# Minibinder variants against a GNAT family acetyltransferase

The target is an acetyltransferase (GNAT) family protein from Bacteroidota.

Target sequence: MPIRYEIYFDLPPESLLRAIISLHQRVFVGQTPGELFQEFEEAKDRQMLTLVALDDQAVVGYKMGYQRKPGHFYSWLGCVSPDYRRQGIAGELMRQQHDWCKANGYRAIRTHTRNQWRDMLILNIRHGFDIIGTVTSASSPTTIVLEKTL

Starting binder sequence: MRRLLEVRIHVKNPEQFRMFLKLLERALRRPGDDTYRRYARQARREARRARGGPAVYVFRYYPDD

Here is the predicted structure of the unmutated complex.
Amino acid sequence: MPIRYEIYFDLPPESLLRAIISLHQRVFVGQTPGELFQEFEEAKDRQMLTLVALDDQAVVGYKMGYQRKPGHFYSWLGCVSPDYRRQGIAGELMRQQHDWCKANGYRAIRTHTRNQWRDMLILNIRHGFDIIGTVTSASSPTTIVLEKTL
Amino acid sequence: MRRLLEVRIHVKNPEQFRMFLKLLERALRRPGDDTYRRYARQARREARRARGGPAVYVFRYYPDD
């Protein structure tokens, strides 16, 4: 079966959101399912866009973002299942997000990442993001700030 | 064999319908691809008959063209 992509202009149905949370926890550590659910619920009113990649019934990738301010989009969270890497899923999710942003009048997309996620950093640069700065603190790894003009 | 992608776009209300129409309008501006224009026109006709109510619109294309 080919990978299917689904677009929601808000939060997806709860069963799909729980599957997204399960995928997220396979890739990132540190938050409980309840904490993640609360974060997604708190973000829903910011003109959220949710993109999901499915293999049949299984969520294998997702990408979420929302309006940071008028005309500026924030690409907030996303990942692809470790079992599905190198199939172009992350790039397709990014392309769809950026196409939607262009169509809906956004002038820029911002995202944050860190050196430890090198593949995502490289993918962002290949898709036209520029590094515009860093945020450094004594207690956290450096955050790399990227922005793409649309 | 070319790879066919399927994208399903979920619309729940008139605001989301307007967002979807903007995406279709951008697709309609693609030069040389009458298939996208025909599909987008059909989707608009169906959406007008539904008066912007809840719907799932299915869009299929070849990303490598």

Every structure and effect described here is a computed prediction, and none has been confirmed by experiment.

## I9V/R26Q/P63R

What happens when the binder takes I9V in its first strand, R26Q in its first helix and P63R in its second strand? Predicted affinity is higher, and this variant becomes the parent, the design on which the next replacements are made.

V9 rests against target I7 and F9, as isoleucine did. Q26 removes a positive charge beside target K102 and hydrogen-bonds to the backbone of target A103. Where proline made no lasting contact, R63 forms a salt bridge with target E92, though it also lies against the positive target R95. Elsewhere, binder R30 gains a salt bridge to target D99, and binder R8 loses one to target E6. Better charge matching may explain the gain, but no single replacement can be credited here.

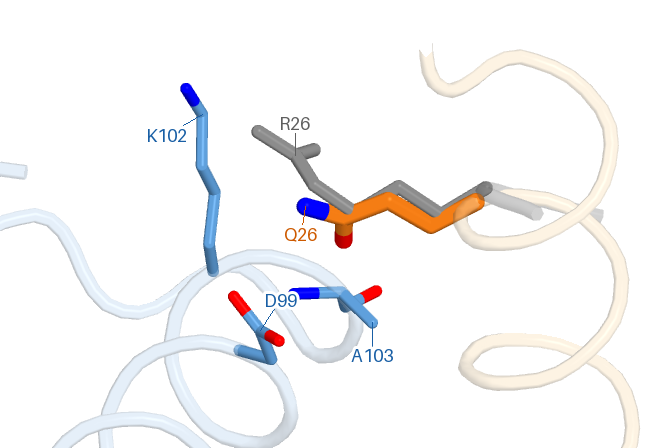
R26Q is shown with the old side chain in gray, the new one in orange and target D99, K102 and A103 in blue. The close-ups each come from a single predicted structure, whose polar contacts are dashed; a bond that most other predictions lack is treated as absent in the text.

## L5I

Does it matter whether leucine or isoleucine occupies position 5 of the first strand? L5I gives higher predicted affinity and is carried forward.

Both side chains sit against target Y5 and E92, while binder V7 now also touches target Y5. Isoleucine branches at its beta carbon, a shape that generally favors strands, so it may steady this stretch where it pairs with the target's own strand.

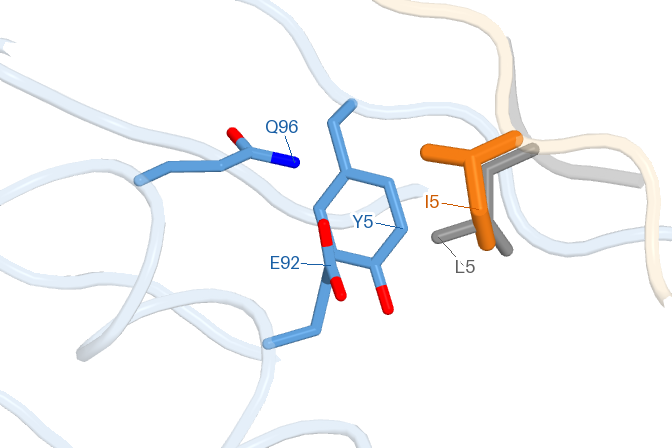
L5I is shown beside target Y5, E92 and Q96.

## Q16R

How does the first helix respond to the longer, positive side chain of Q16R? Predicted affinity is far lower, and the parent stays.

Q16 lies against target F9 and hydrogen-bonds to target D10. Arginine might seem a natural partner for that aspartate, but the variant cannot be placed reliably on the target, so there are no new contacts to explain the loss.

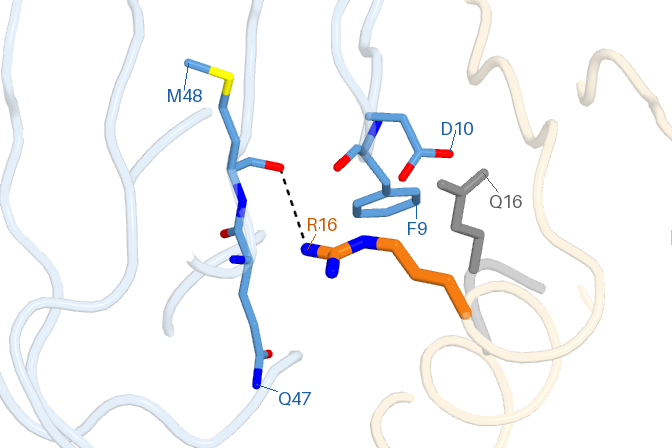
Q16R appears with target F9, D10, Q47 and M48.

## R63D

What does reversing a charge on the second strand do? With R63D, predicted affinity is lower, so arginine is retained.

The salt bridge to target E92 and the contact with target R95 disappear, and aspartate puts a negative charge near that same glutamate. Of these two oppositely charged target neighbors, E92 appears to set the preference.

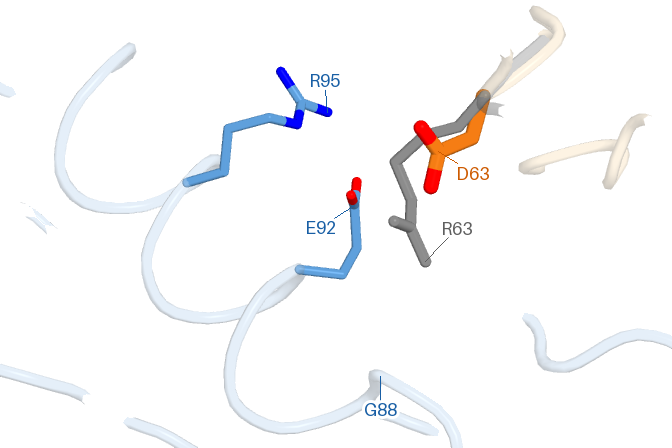
R63D is drawn near target G88, E92 and R95.

## A27T

What follows when A27T puts a slightly larger, polar side chain in the first helix? Predicted affinity is far higher, and this variant is the new parent.

Alanine had no consistent contact with the target, and threonine only grazes target D99. Next door, binder Q26 settles against D99 while giving up its hydrogen bonds to the target backbone at D99 and A103. The helix may sit a little differently, but the contacts do not explain so large a gain.

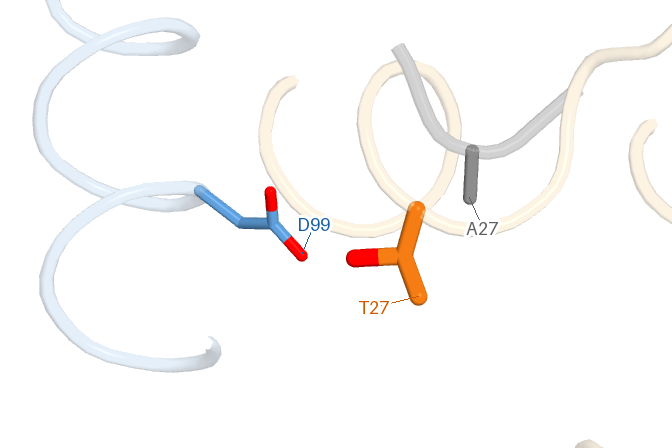
A27T is shown next to target D99.

## I5V/V7S/H10M

How does the first strand fare with I5V, V7S and H10M together? The variant has lower predicted affinity and is set aside.

V5 still meets target Y5 and E92. V7 was seated against target I7, whereas the polar S7 only brushes the surface. M10 keeps histidine's packing on target E6 and Y8 but loses its hydrogen bonds to them. Poorer nonpolar packing at position 7 is a plausible cause, though the effects cannot be separated.

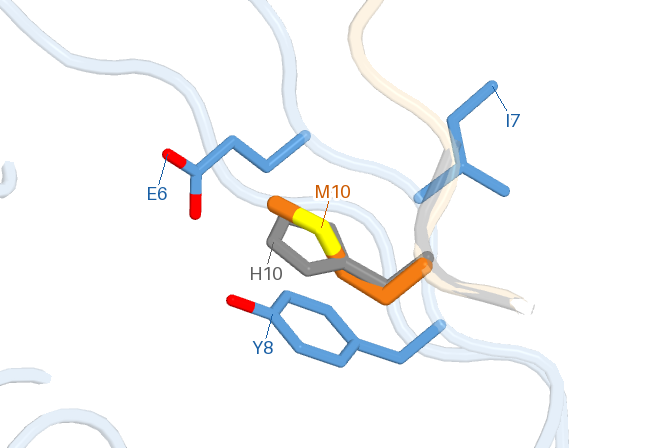
H10M is pictured with target E6, I7 and Y8.

## H10F

What if position 10 changes alone, to phenylalanine? H10F leaves predicted affinity about the same, and the parent keeps histidine.

The new ring still lies against target E6 and Y8, and the backbone hydrogen bond to target I7 remains. Histidine's side-chain hydrogen bonds are gone, which suggests that they add little or that the larger ring makes up for them.

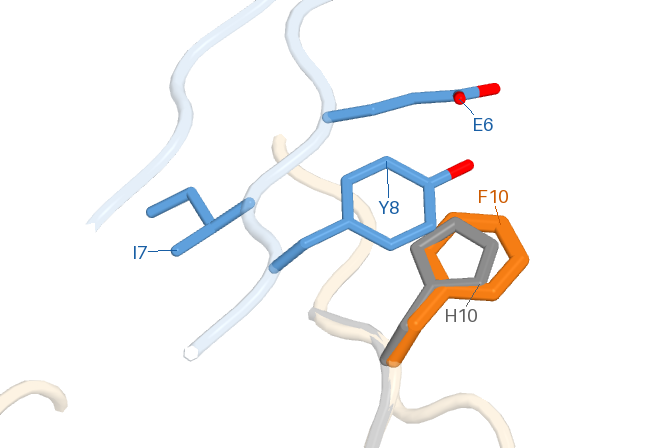
H10F is drawn alongside target E6, I7 and Y8.

## R8A/H10V/Q26Y

What comes of shortening first-strand side chains with R8A and H10V while Q26Y adds a ring to the helix? Predicted affinity is essentially unchanged, and the parent stands.

A8 gives up arginine's contacts with target R4 and E6, including the like-charge approach to R4. V10 touches target Y8 but no longer target E6, and Y26 covers the same residues as glutamine. The backbone hydrogen bonds at positions 8 and 10 survive, so the strand pairing may matter more than these side chains.

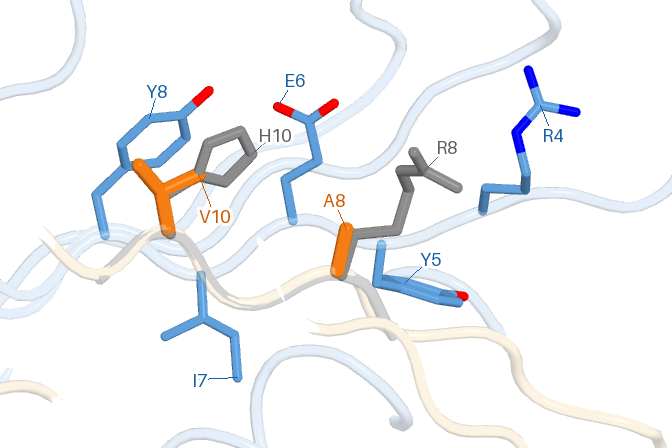
R8A and H10V are shown along target R4, Y5, E6, I7 and Y8.

## E6M

Does removing a negative charge from the first strand with E6M make a difference? Predicted affinity stays about level, so the replacement is not kept.

Methionine adds a contact with target P2, and the backbone remains bonded to target Y5. The extra contact apparently brings little net benefit.

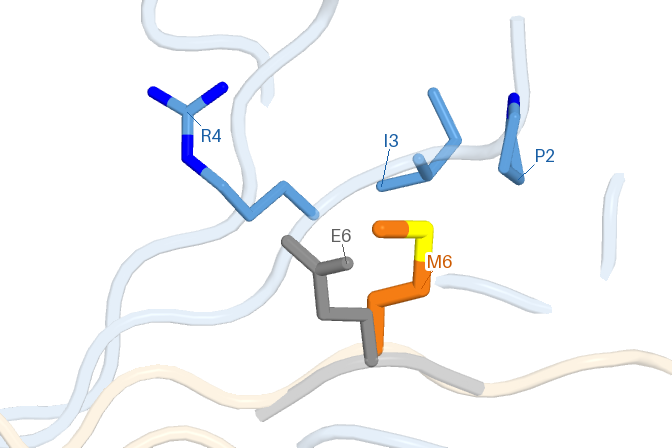
E6M appears near target P2, I3 and R4.

## R8P

And what of proline in the first strand? R8P gives far lower predicted affinity and is dropped.

The backbone of R8 hydrogen-bonds to target Y5 and I7. Proline, which has no amide hydrogen to donate, keeps only the bond to I7, and binder I5 also comes away from target Y5 and E92. Since a variant with alanine here holds level, disrupted strand pairing is a likelier cause than the missing arginine.

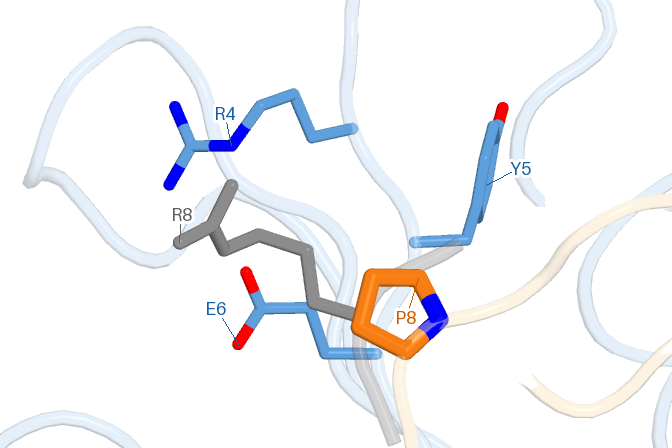
R8P is shown opposite target R4, Y5 and E6.

## Y61N

How does asparagine compare with tyrosine on the second strand? Predicted affinity is far lower for Y61N, and tyrosine stays.

Y61 hydrogen-bonds to E92 and Q96 on a target helix, while N61 makes no lasting contact, probably because it is too short. The binder's helix also loses contacts, from L23 to target D99 and from Q26 to target K102.

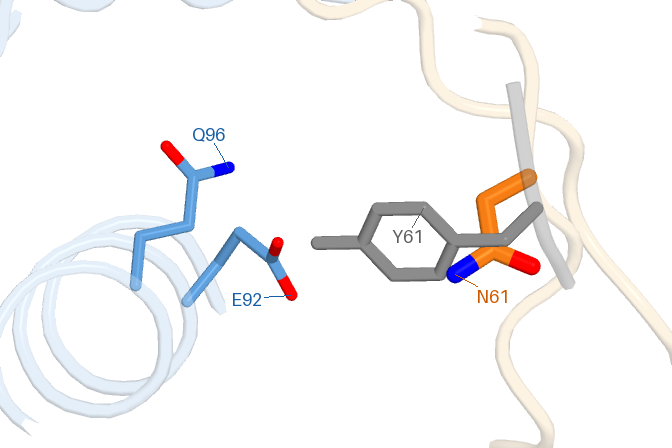
Y61N is pictured with target E92 and Q96.

## V7A/R8L/Q26R

Where do V7A and R8L in the first strand lead when joined by Q26R in the helix? They lead to far lower predicted affinity, and the parent is kept.

A7 only skims target I7, where valine packed, while L8 preserves arginine's packing and backbone bonds. R26 gains a salt bridge to target D99 but returns a positive charge to the vicinity of target K102. Lost packing and repulsion could both contribute, although neither is tested alone.

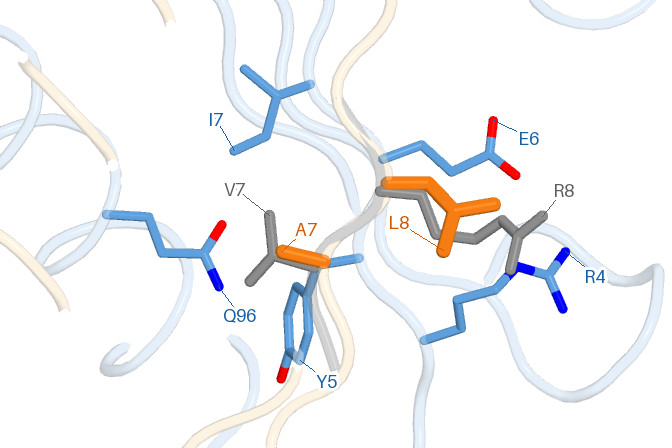
R8L and V7A are drawn with target R4, Y5, E6, I7 and Q96.

## Q16S

What does a small polar residue do at helix position 16? Q16S has lower predicted affinity, so glutamine remains.

Serine still touches target F9 but lacks the hydrogen bond to target D10. Taken with Q16R, this suggests that the site suits glutamine's combination of moderate reach and a neutral amide.

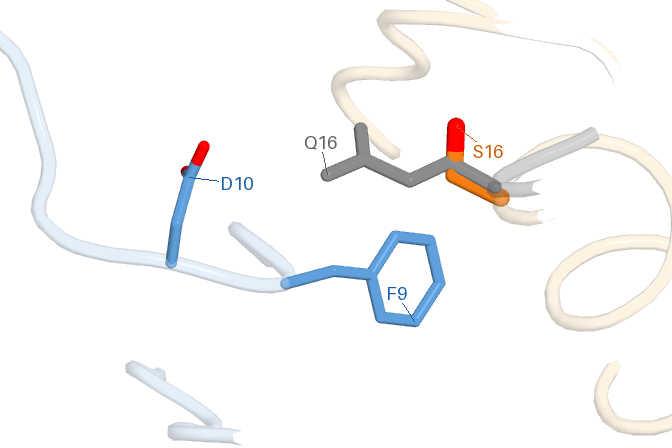
Q16S is shown beside target F9 and D10.

## V7I/R8F/Y61H

What is the net effect of V7I, R8F and Y61H across the two strands? Predicted affinity is about the same, and none is carried forward.

Isoleucine at binder position 7 keeps the contact with target I7 and adds target Q96. F8 packs as arginine did, without the charge near target R4. H61 loses tyrosine's hydrogen bonds and hardly reaches target E92. Gains on the first strand may offset a loss on the second.

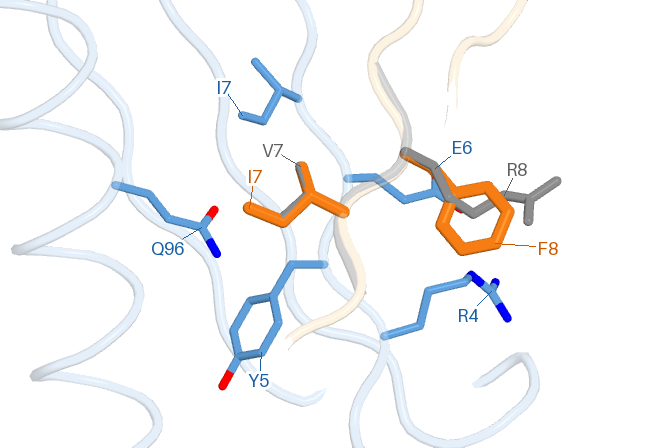
R8F and V7I appear with target R4, Y5, E6, I7 and Q96.

## L23F

How does the helix take an aromatic ring at position 23? With L23F, predicted affinity hardly moves, and leucine is retained.

Leucine rests on target D99 and W100, and phenylalanine additionally reaches target I7 and Q96. Touching more residues does not necessarily improve a design.

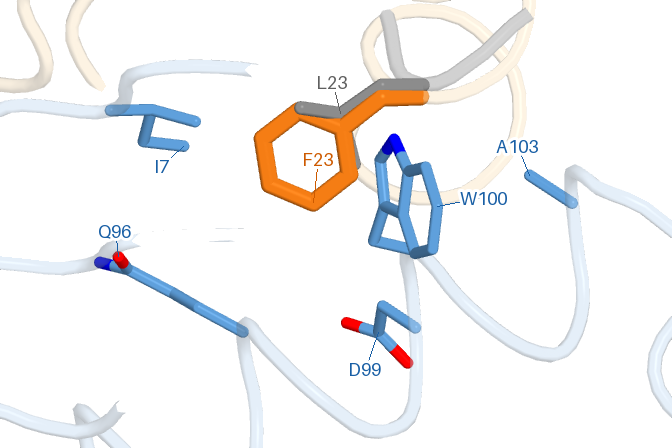
L23F is shown among target I7, Q96, D99, W100 and A103.

## I5M

What happens when I5M puts an unbranched chain in the first strand? Predicted affinity comes out lower, and the parent keeps isoleucine.

Methionine touches target E92 but loses target Y5, and binder Y61 loses its hydrogen bond to target Q96. As with L5I, the result fits a preference for a beta-branched side chain here.

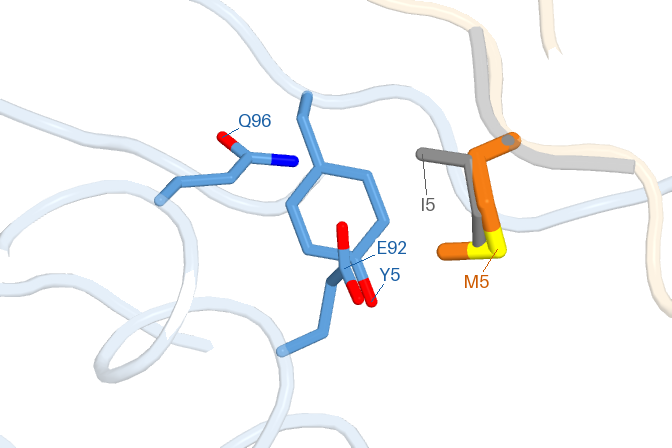
I5M is drawn near target Y5, E92 and Q96.

## Y61R

How does arginine fare at position 61 of the second strand? Y61R roughly matches the parent in predicted affinity and is not adopted.

A salt bridge to target E92 replaces tyrosine's hydrogen bonds, although the new charge lies near target R95 and binder R63 loses its own bridge to E92. Unlike asparagine, arginine seems long enough to keep this position engaged.

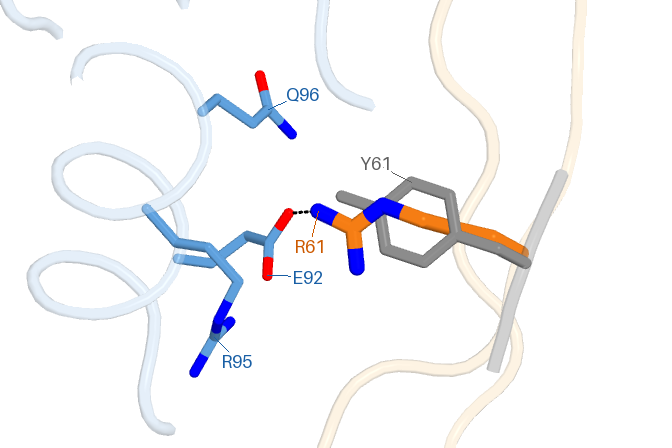
Y61R is pictured beside target E92, R95 and Q96.

## E6F

Does an aromatic ring at first-strand position 6 change anything? Predicted affinity for E6F is much the same, and the parent is unchanged.

Like methionine, phenylalanine adds a contact with target P2 and preserves the backbone bond to target Y5. This position appears to contribute mainly through its backbone.

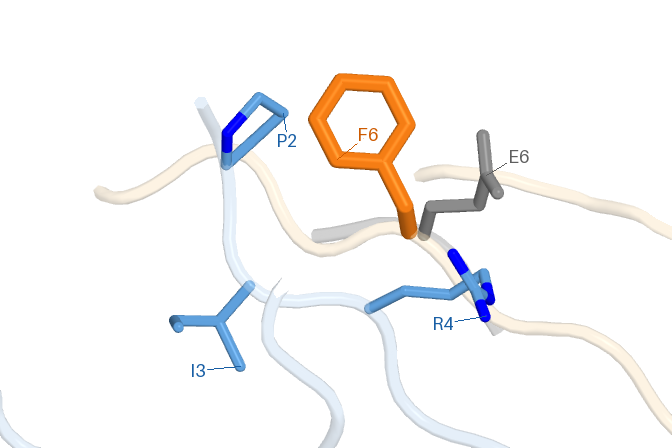
E6F is shown with target P2, I3 and R4.

## L5I/I9V/R26Q/A27T/P63R

The best design overall carries L5I/I9V/R26Q/A27T/P63R. Its predicted affinity is far higher than that of the starting binder, and its interface is modelled with confidence.

Final binder sequence: MRRLIEVRVHVKNPEQFRMFLKLLEQTLRRPGDDTYRRYARQARREARRARGGPAVYVFRYYRDD

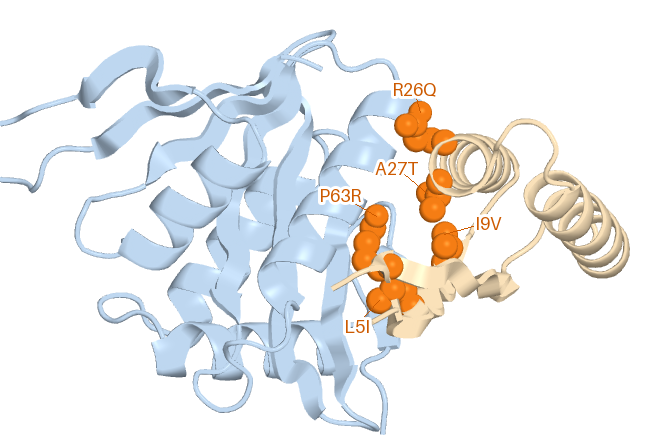
The whole final complex is shown with the target in pale blue, the binder in pale orange and the side chains that differ from the start as orange spheres.

## What does this target want from a binder?

The predictions favor a strand that pairs with target Y5 and I7 through the backbone of binder positions 6, 8 and 10, where several side chains are tolerated. Between them, the favored residues are nonpolar and beta-branched: isoleucine at 5 and, judging only from combined replacements, valine or isoleucine at 7 and valine at 9.

On the binder's helix, they favor glutamine at 16 against target F9 and D10, leucine or phenylalanine at 23 by target W100, and possibly a neutral residue at 26 near target K102. Threonine at 27 is strongly preferred to alanine, for reasons the contacts leave open. On the second strand, they favor side chains that reach and bond to target E92: tyrosine or arginine at 61, and arginine at 63.

The same predictions argue against methionine at binder position 5, proline at 8, arginine or serine at 16, asparagine at 61, aspartate at 63 and, less certainly, a very small side chain at 7.